Researcher: A strand arginine, close to two exposed aspartates, marks this site on an EthD domain-containing protein from Pseudomonadota. The binder is an antibody Fv.

Target: MNTVRPCEPSSLPPNPPFFEPLFDPDWRPPVSTPKTYVKRLGILRCKDGMSHQEFTEHWLKRHAALCLKLPGLRRYSVNLVDRARFPHFDYDGFSELWFDSEEALVSSLSSPEGKTLLADLPNFAKDVSPIISVEHQMLWP

Starting design: VH: EVQLVQSGAEVKKPGESLKISCKGSGYTFTEYAISWVRQMPGKGLEWMGFIRPKTGGTNYAPSFQGQVTISADKSISTAYLQWSSLKASDTAMYYCARNNILLPGEKDDSWGQGTLVTVSS VL: DIQMTQSPSSLSASVGDRVTITCRASQSVIVDLAWYQQKPGKAPKLLIYAAFFLQSGVPSRFSGSGSGTDFTLTISSLQPEDFATYYCQQYLSLPWTFGQGTKVEIK

Co-folded model of the target and the binder:
């Protein structure tokens, strides 16, 4: 009604403006429902003596190419801190790696591809903070 | 060359205070966390906590929270471990270590030589 | 907290023996595990990081394997300088925790 029509089934369908699915008993989620993944983050700081440009280039080109070879990897992103605007932020960026399960993550990182990926980290990072996170997709395409 | 040099051995009585030090050199001190590790006589290694000197942020293992204070003075590249009131059970070797375990480098590991603290009546 | 349990607590071995030390985590640490060697009166020395990788300067007779909850340090042919205590440590989750140690002694 607001006259909103969430729950007026007879003549007024509850159309979900923001939250339409909650008001229509016949509502169905879209065919491609969000999948629950196990996500590993790597929070990185640039190696001493390496420029931000060199760090970025190594990560996006060399390291990312190794990461794309990981078995079982479903999604992958690299998030770089905009150092021009945030020159004092403690970290230089973070990666996000999605897997179907923790078992898949473990198998991936212990594979030959995973070992090659991990062995590359000292070439451009001074430390990496590994994190396991549980992703809640609040709004997702 | 990365070095962590710790203060000398201490002999103390229960109830006394103590502050031991760990001075880092050969690297940018504020860019790496410093851990403290306890080793009681004849026992294994116990991670006590770390400090990030840039921010002063600390994290303590639960059994050491409230029992010790970890601090740093970044102007002299030094981390500290201190007790306000020592107990006989604090008798141990104490190591500082630069936290590069997450991404060990091509250089030597970065542990101090240890500080023996003896607390006896 | 993630508990790290080493086996055995101690062992006796001869020069040339193959030595295997195991480390079990109470919950998965993925591959975020290190192995240290400590000789009496000395600070620990990092041997293995990320479960598999030798630290610079560590002899190739040392190797690490395992993932998830079960990890192994292997010394393929024990040398006189390898008589020491060995510790595993997980670094995935705070608080970081060590195993209780495995003492390797001369038989």
């Amino acid at each position: 009604m607001n006259t909103v029509r969430p729950c007026e089934p007879s003549s007024l369908p509850p159309n979900p403006p923001f939250f339409e699915p909650l008001f229509d008993p016949d509502w169905r989620p879209p065919v491609s429902t969000p999948k629950t993944y196990v996500k590993r983050l790597g929070i990185l700081r640039c190696k001493d003596g390496m420029s931000h440009q060199e760090f970025t280039e190594h990560w996006l080109k060399r390291h990312a190419a190794l990461c794309l070879k990981l078995p079982g990897l479903r999604r992958y992103s690299v998030n770089l801190v905009d150092r021009a605007r945030f020159p004092h932020f403690d970290y230089d960026g973070f990666s996000e790696l999605w897997f179907d399960s923790e078992e898949a993550l473990v198998s991936s990182l212990s594979s030959p591809e995973g070992k090659t990926l991990l062995a590359d980290l000292p070439n451009f990072a001074k430390d990496v903070s590994p994190i396991i996170s549980v992703e809640h997709q609040m709004l997702w395409p | 060359e990365v070095q962590l040099v710790q203060s000398g051995a201490e002999v103390k009585k229960p109830g006394e205070s103590l502050k031991i030090s760990c001075k880092g050199s050969g690297y940018t001190f504020t860019e790496y966390a410093i851990s403290w590790v306890r080793q009681m006589p004849g026992k294994g290694l116990e991670w006590m906590g770390f400090i990030r000197p840039k921010t002063g942020g600390t994290n303590y293992a639960p059994s050491f929270q409230g029992q010790v204070t970890i601090s740093a003075d970044k102007s002299i590249s030094t981390a500290y471990l201190q007790w306000s009131s020592l107990k006989a059970s604090d008798t141990a070797m104490y190591y500082c270590a630069r936290n590069n375990i997450l991404l060990p480098g091509e250089k030597d590991d970065s542990w101090g030589q240890g500080t023996l603290v003896t607390v006896s009546s | 907290d993630i508990q790290m349990t080493q086996s055995p607590s101690s062992l006796s071995a001869s020069v040339g023996d193959r030595v295997t030390i195991t480390c079990r985590a109470s919950q998965s640490v993925i591959v975020d595990l290190a192995w240290y060697q400590q000789k009496p009166g000395k600070a620990p020395k990092l041997l293995i990081y990320a479960a598999f990788f030798l630290q610079s300067g560590v002899p190739s007779r040392f190797s690490g394997s395992g993932s998830g909850t079960d990890f192994t340090l292997t010394i393929s042919s024990l040398q006189p300088e390898d008589f020491a205590t060995y510790y595993c440590q997980q670094y995935l989750s705070l608080p970081w925790t060590f195993g209780q140690g495995t003492k390797v002694e001369i038989k």

Modeller: Every structure and binding outcome here comes from prediction, not measurement. H: and L: mark the antibody's heavy and light chains, each numbered sequentially; unprefixed residues are the target's. That arginine, R45, faces the heavy chain, while the light chain covers R40 and a largely hydrophobic patch.

Researcher: In CDR-H3, H:P104 grazes P122 and H:E106 grazes K47. If the starting design acquires H:P104Q and H:E106D, which way would predicted binding move?

Modeller: Upward, most likely, so this mutant becomes the running best. Neither new residue holds a steady target contact. H:K54 no longer crowds the like-charged R45, which may help, but neither mutation can be credited alone.

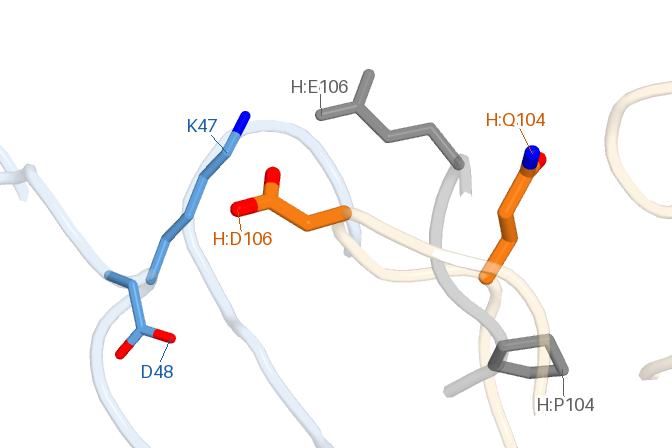
H:P104Q and H:E106D near K47 and D48, with old side chains gray, new ones orange and target residues blue. Throughout, dashed lines are the polar contacts of just the one model drawn; the text counts only contacts that most of the models share.

Researcher: L:D32 in CDR-L1 forms a salt bridge with R40 and lies against P130. True or false: L:D32E would outperform the running best.

Modeller: True in the prediction, and it carries forward. Both contacts persist, although H:K54 is back near R45. Glutamate's extra methylene may let the same charge reach R40 more comfortably.

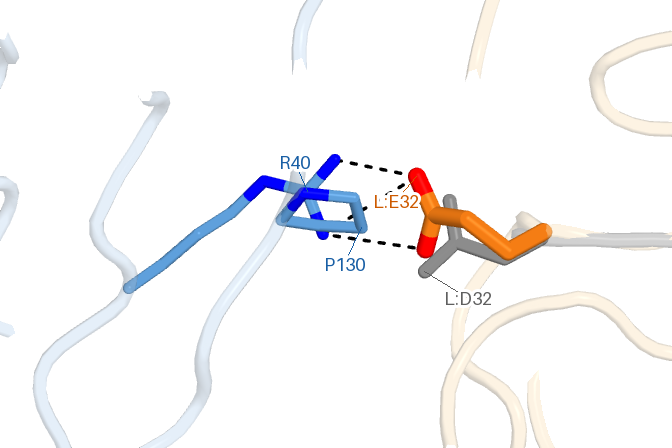
L:D32E with R40 and P130.

Researcher: H:E31 in CDR-H1 pairs with R45 and K126 and makes a backbone hydrogen bond with R45. L:F52 in CDR-L2 rests on S110 and K115. Is the H:E31Q, L:F52Q mutant predicted to bind more strongly?

Modeller: No, it appears to bind far more weakly, and no reliable pose emerges. Losing the charge, the aromatic surface or both could be responsible.

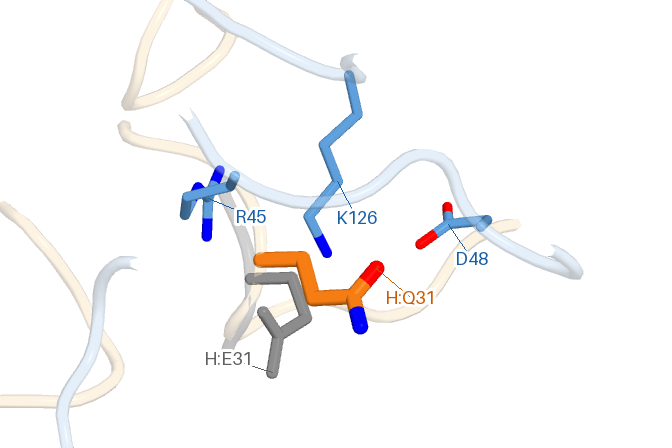
H:E31Q with R45, D48 and K126.

Researcher: H:K54 in CDR-H2 sits near R45, and L:E32 pairs with R40. Which direction does predicted binding move with H:K54L and L:E32Y?

Modeller: Sharply downward. The leucine only brushes R45, and the tyrosine keeps P130 but offers R40 a hydrogen bond in place of a salt bridge. That lost charge pair is a plausible cost, though new like-charge encounters also appear, H:E31 with D48 and H:R52 with R45.

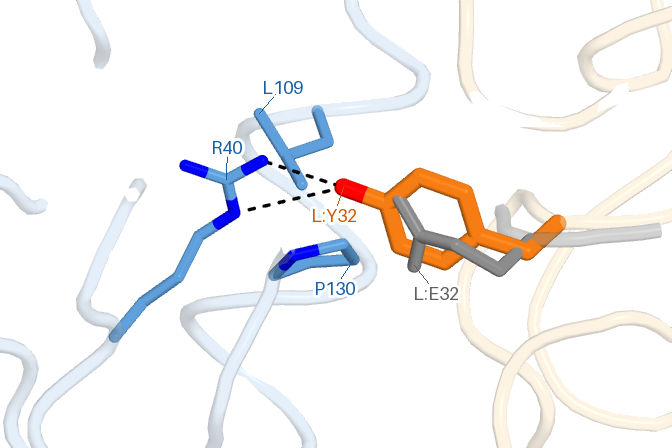
L:E32Y with R40, L109 and P130.

Researcher: L:W96 in CDR-L3 has no lasting target contact. Give a verdict on L:W96Y: tighter, looser or the same?

Modeller: Looser, as modelled. The tyrosine makes no steady contact either, so the contacts leave this unexplained.

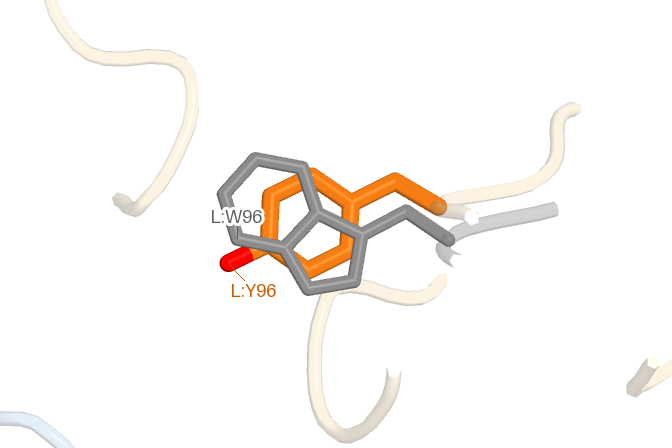
L:W96Y, with no target residue close enough to draw.

Researcher: Back to H:E31, the partner of R45 and K126. Say whether H:E31R raises predicted binding.

Modeller: It doesn't; it lowers it greatly. The arginine keeps the backbone bond with R45, bonds to the C46 backbone and pairs with D48, but both original salt bridges vanish. Taken with the glutamine mutant, this suggests that the two basic residues need an acidic partner.

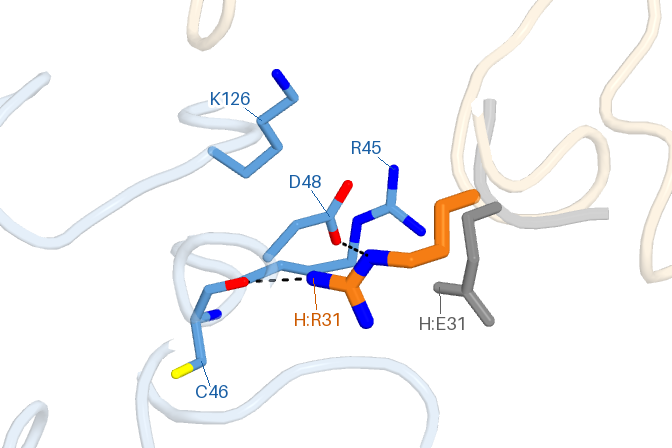
H:E31R with R45, C46, D48 and K126.

Researcher: H:L102 in CDR-H3 skims V128, S129 and P130. L:F53 in CDR-L2 covers K115, L118 and A119, and L:W96 has no steady partner. If the running best acquires H:L102W, L:F53L and L:W96Y, where would predicted binding go?

Modeller: Most likely upward, and all three stay in the new running best. H:W102 just reaches V128, and L:Y96 still lacks a partner. L:L53 keeps L118 and A119, while L:F52 now also meets L118, so the smaller leucine may let its neighbor settle in. L:W96Y fares worse alone, which points toward the other mutations or the combination.

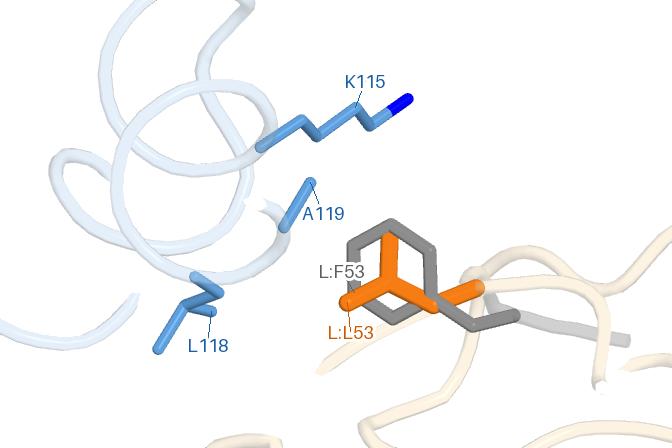
L:F53L with K115, L118 and A119.

Researcher: H:Y32 in CDR-H1 hydrogen-bonds to D48, and L:L92 in CDR-L3 leans on P130. True or false: H:Y32T with L:L92I would outperform the running best.

Modeller: False, it is predicted to underperform. The threonine only grazes R45 and D127, and the isoleucine loses P130. Threonine is probably too short for D48, and isoleucine's earlier branch may spoil the fit; either could matter.

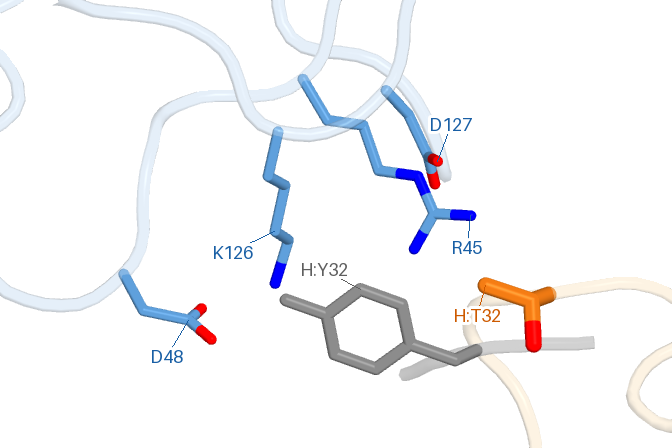
H:Y32T with R45, D48, K126 and D127.

Researcher: H:Q104 brushes P122. In CDR-L1, L:S28 hydrogen-bonds to E102 and L:V31 touches L109. Is the H:Q104A, L:S28P, L:V31Y mutant predicted to bind more strongly?

Modeller: No, it looks much weaker, with no trustworthy placement. Proline removes the serine hydroxyl and constrains the loop, and tyrosine may be too bulky beside L109, but the three effects cannot be separated.

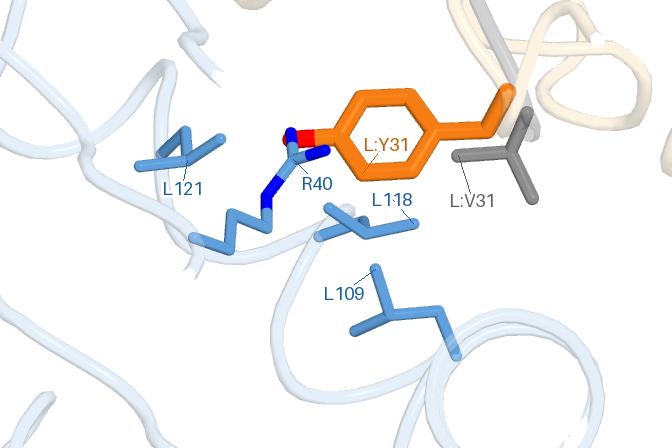
L:V31Y with R40, L109, L118 and L121.

Researcher: L:V31 meets L109, and L:F52 now spans S110, K115 and L118. Which direction does modelled binding move with L:V31I and L:F52Q?

Modeller: Far downward. The isoleucine adds L118, whereas the glutamine loses it, keeps K115 and bonds to the S110 backbone. H:Y32 also loses D48, and L:L92 loses P130. Both mutants carrying L:F52Q do badly, suggesting that the ring matters, though that mutation never appears alone.

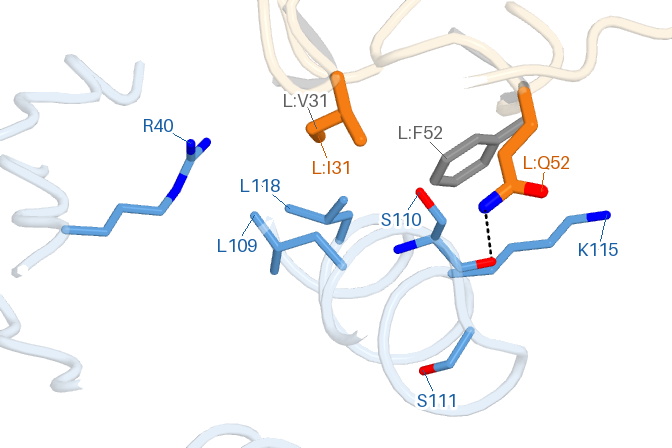
L:V31I and L:F52Q with R40, L109, S110, S111, K115 and L118.

Researcher: L:L53 nestles against L118 and A119. What is the verdict on L:L53R: tighter, looser or the same?

Modeller: Much looser in the prediction, which finds no convincing pose. A positive charge probably suits neither this nonpolar spot nor the nearby K115.

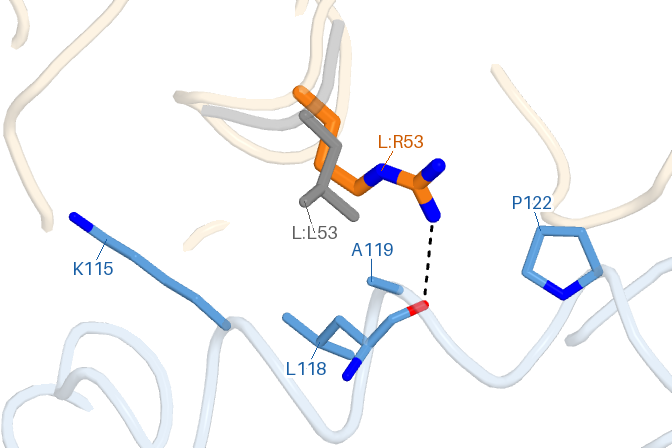
L:L53R with K115, L118, A119 and P122.

Researcher: Framework residue L:Y49 skims P122, and L:L53 contacts L118 and A119. Say whether L:Y49I with L:L53I raises predicted binding.

Modeller: It doesn't; it lowers it. L:I49 has no steady contact, L:I53 keeps only L118, and L:L92 slips off P130. Side-chain shape may count here as well as hydrophobicity, though either mutation could be the cause.

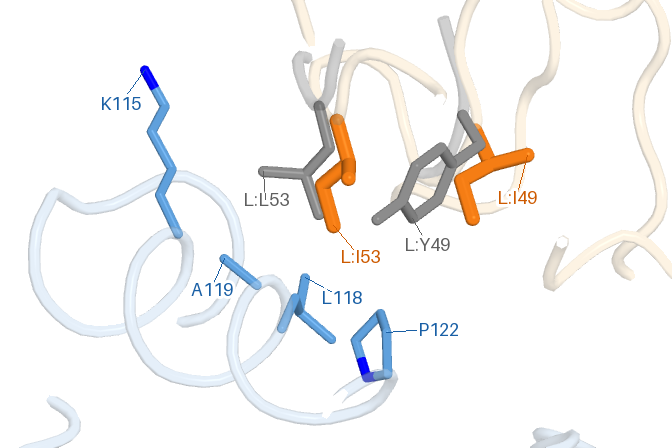
L:Y49I and L:L53I with K115, L118, A119 and P122.

Researcher: H:N100 in CDR-H3 has no regular target partner. Suppose the running best acquires H:N100D: which way would predicted binding move?

Modeller: Downward, most likely. The aspartate finds no partner either. An unpaired charge could be costly, but the contacts show no cause.

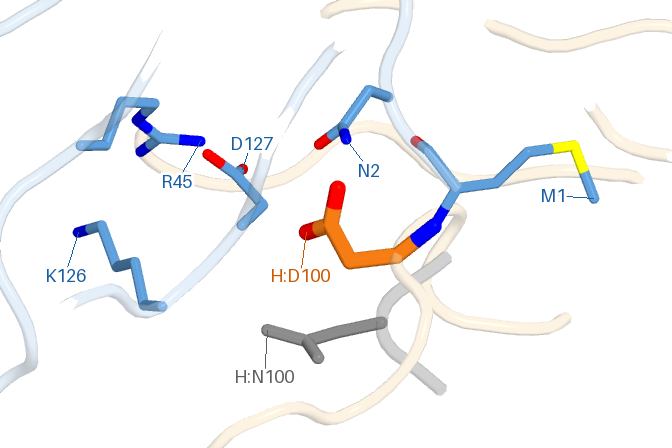
H:N100D with M1, N2, R45, K126 and D127.

Researcher: H:T55 in CDR-H2 grazes D90, and L:V31 rests on L109. True or false: H:T55V with L:V31P would outperform the running best.

Modeller: False, it is expected to fall short. The valine has no steady contact, the proline trades L109 for L118, and neighboring L:I30 loses L105 and I132. Proline may reshape CDR-L1, although the heavy-chain mutation could contribute.

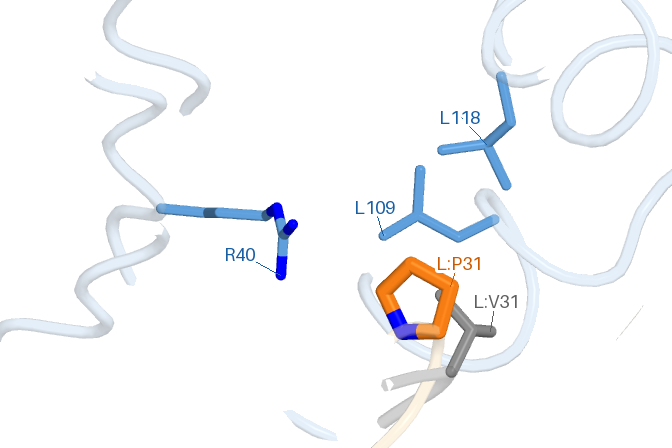
L:V31P with R40, L109 and L118.

Researcher: H:K54 now forms a salt bridge with D90, L:Y49 brushes P122, and L:L53 sits on L118 and A119. Is the H:K54R, L:Y49M, L:L53F mutant predicted to bind more strongly?

Modeller: No, it appears far weaker. The arginine keeps D90 but approaches R45, as does H:R52, and H:Y32 loses D48. The methionine has no steady contact, while the restored phenylalanine regains K115. Crowded positive charge may contribute, but no mutation is isolated.

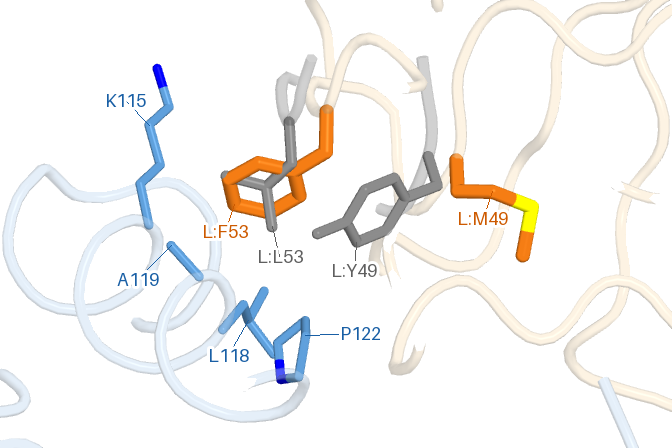
L:Y49M and L:L53F with K115, L118, A119 and P122.

Researcher: Which design is best overall?

Modeller: The one carrying H:L102W, H:P104Q, H:E106D, L:D32E, L:F53L and L:W96Y. Its predicted binding is far better than the starting design's, with moderate confidence in the interface.

Final design: VH: EVQLVQSGAEVKKPGESLKISCKGSGYTFTEYAISWVRQMPGKGLEWMGFIRPKTGGTNYAPSFQGQVTISADKSISTAYLQWSSLKASDTAMYYCARNNIWLQGDKDDSWGQGTLVTVSS VL: DIQMTQSPSSLSASVGDRVTITCRASQSVIVELAWYQQKPGKAPKLLIYAAFLLQSGVPSRFSGSGSGTDFTLTISSLQPEDFATYYCQQYLSLPYTFGQGTKVEIK

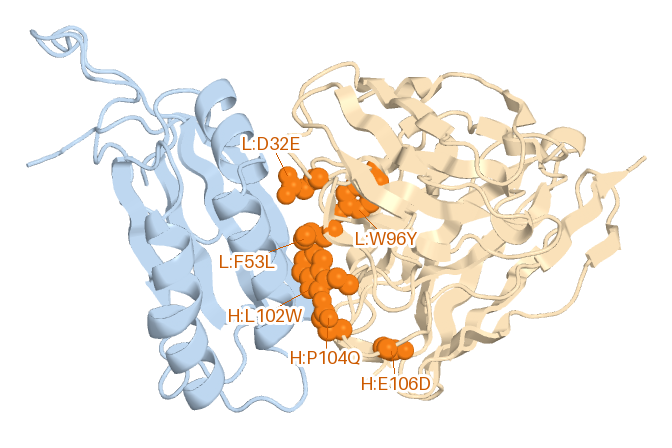
The whole final complex, target pale blue and binder pale orange, with side chains that differ from the start as orange spheres.

Researcher: What does this target want from a binder?

Modeller: The predictions favor acids facing its basic residues: H:E31 for R45 and K126, and L:E32 for R40, where glutamate beats aspartate. They also favor nonpolar cover, with L:I30 on L105, V106 and I132, L:V31 on L109, L:L92 on P130, aromatic L:F52 on S110, K115 and L118, and L:L53 on L118 and A119. H:Y32, H:K54 and L:S28 supply polar partners for D48, D90 and E102.

The clearest things to avoid are arginine in place of H:E31 or L:L53, and aspartate at H:N100. On evidence from combined mutations only, the predictions also disfavor removing the L:F52 ring, neutralizing L:E32 and putting proline into CDR-L1.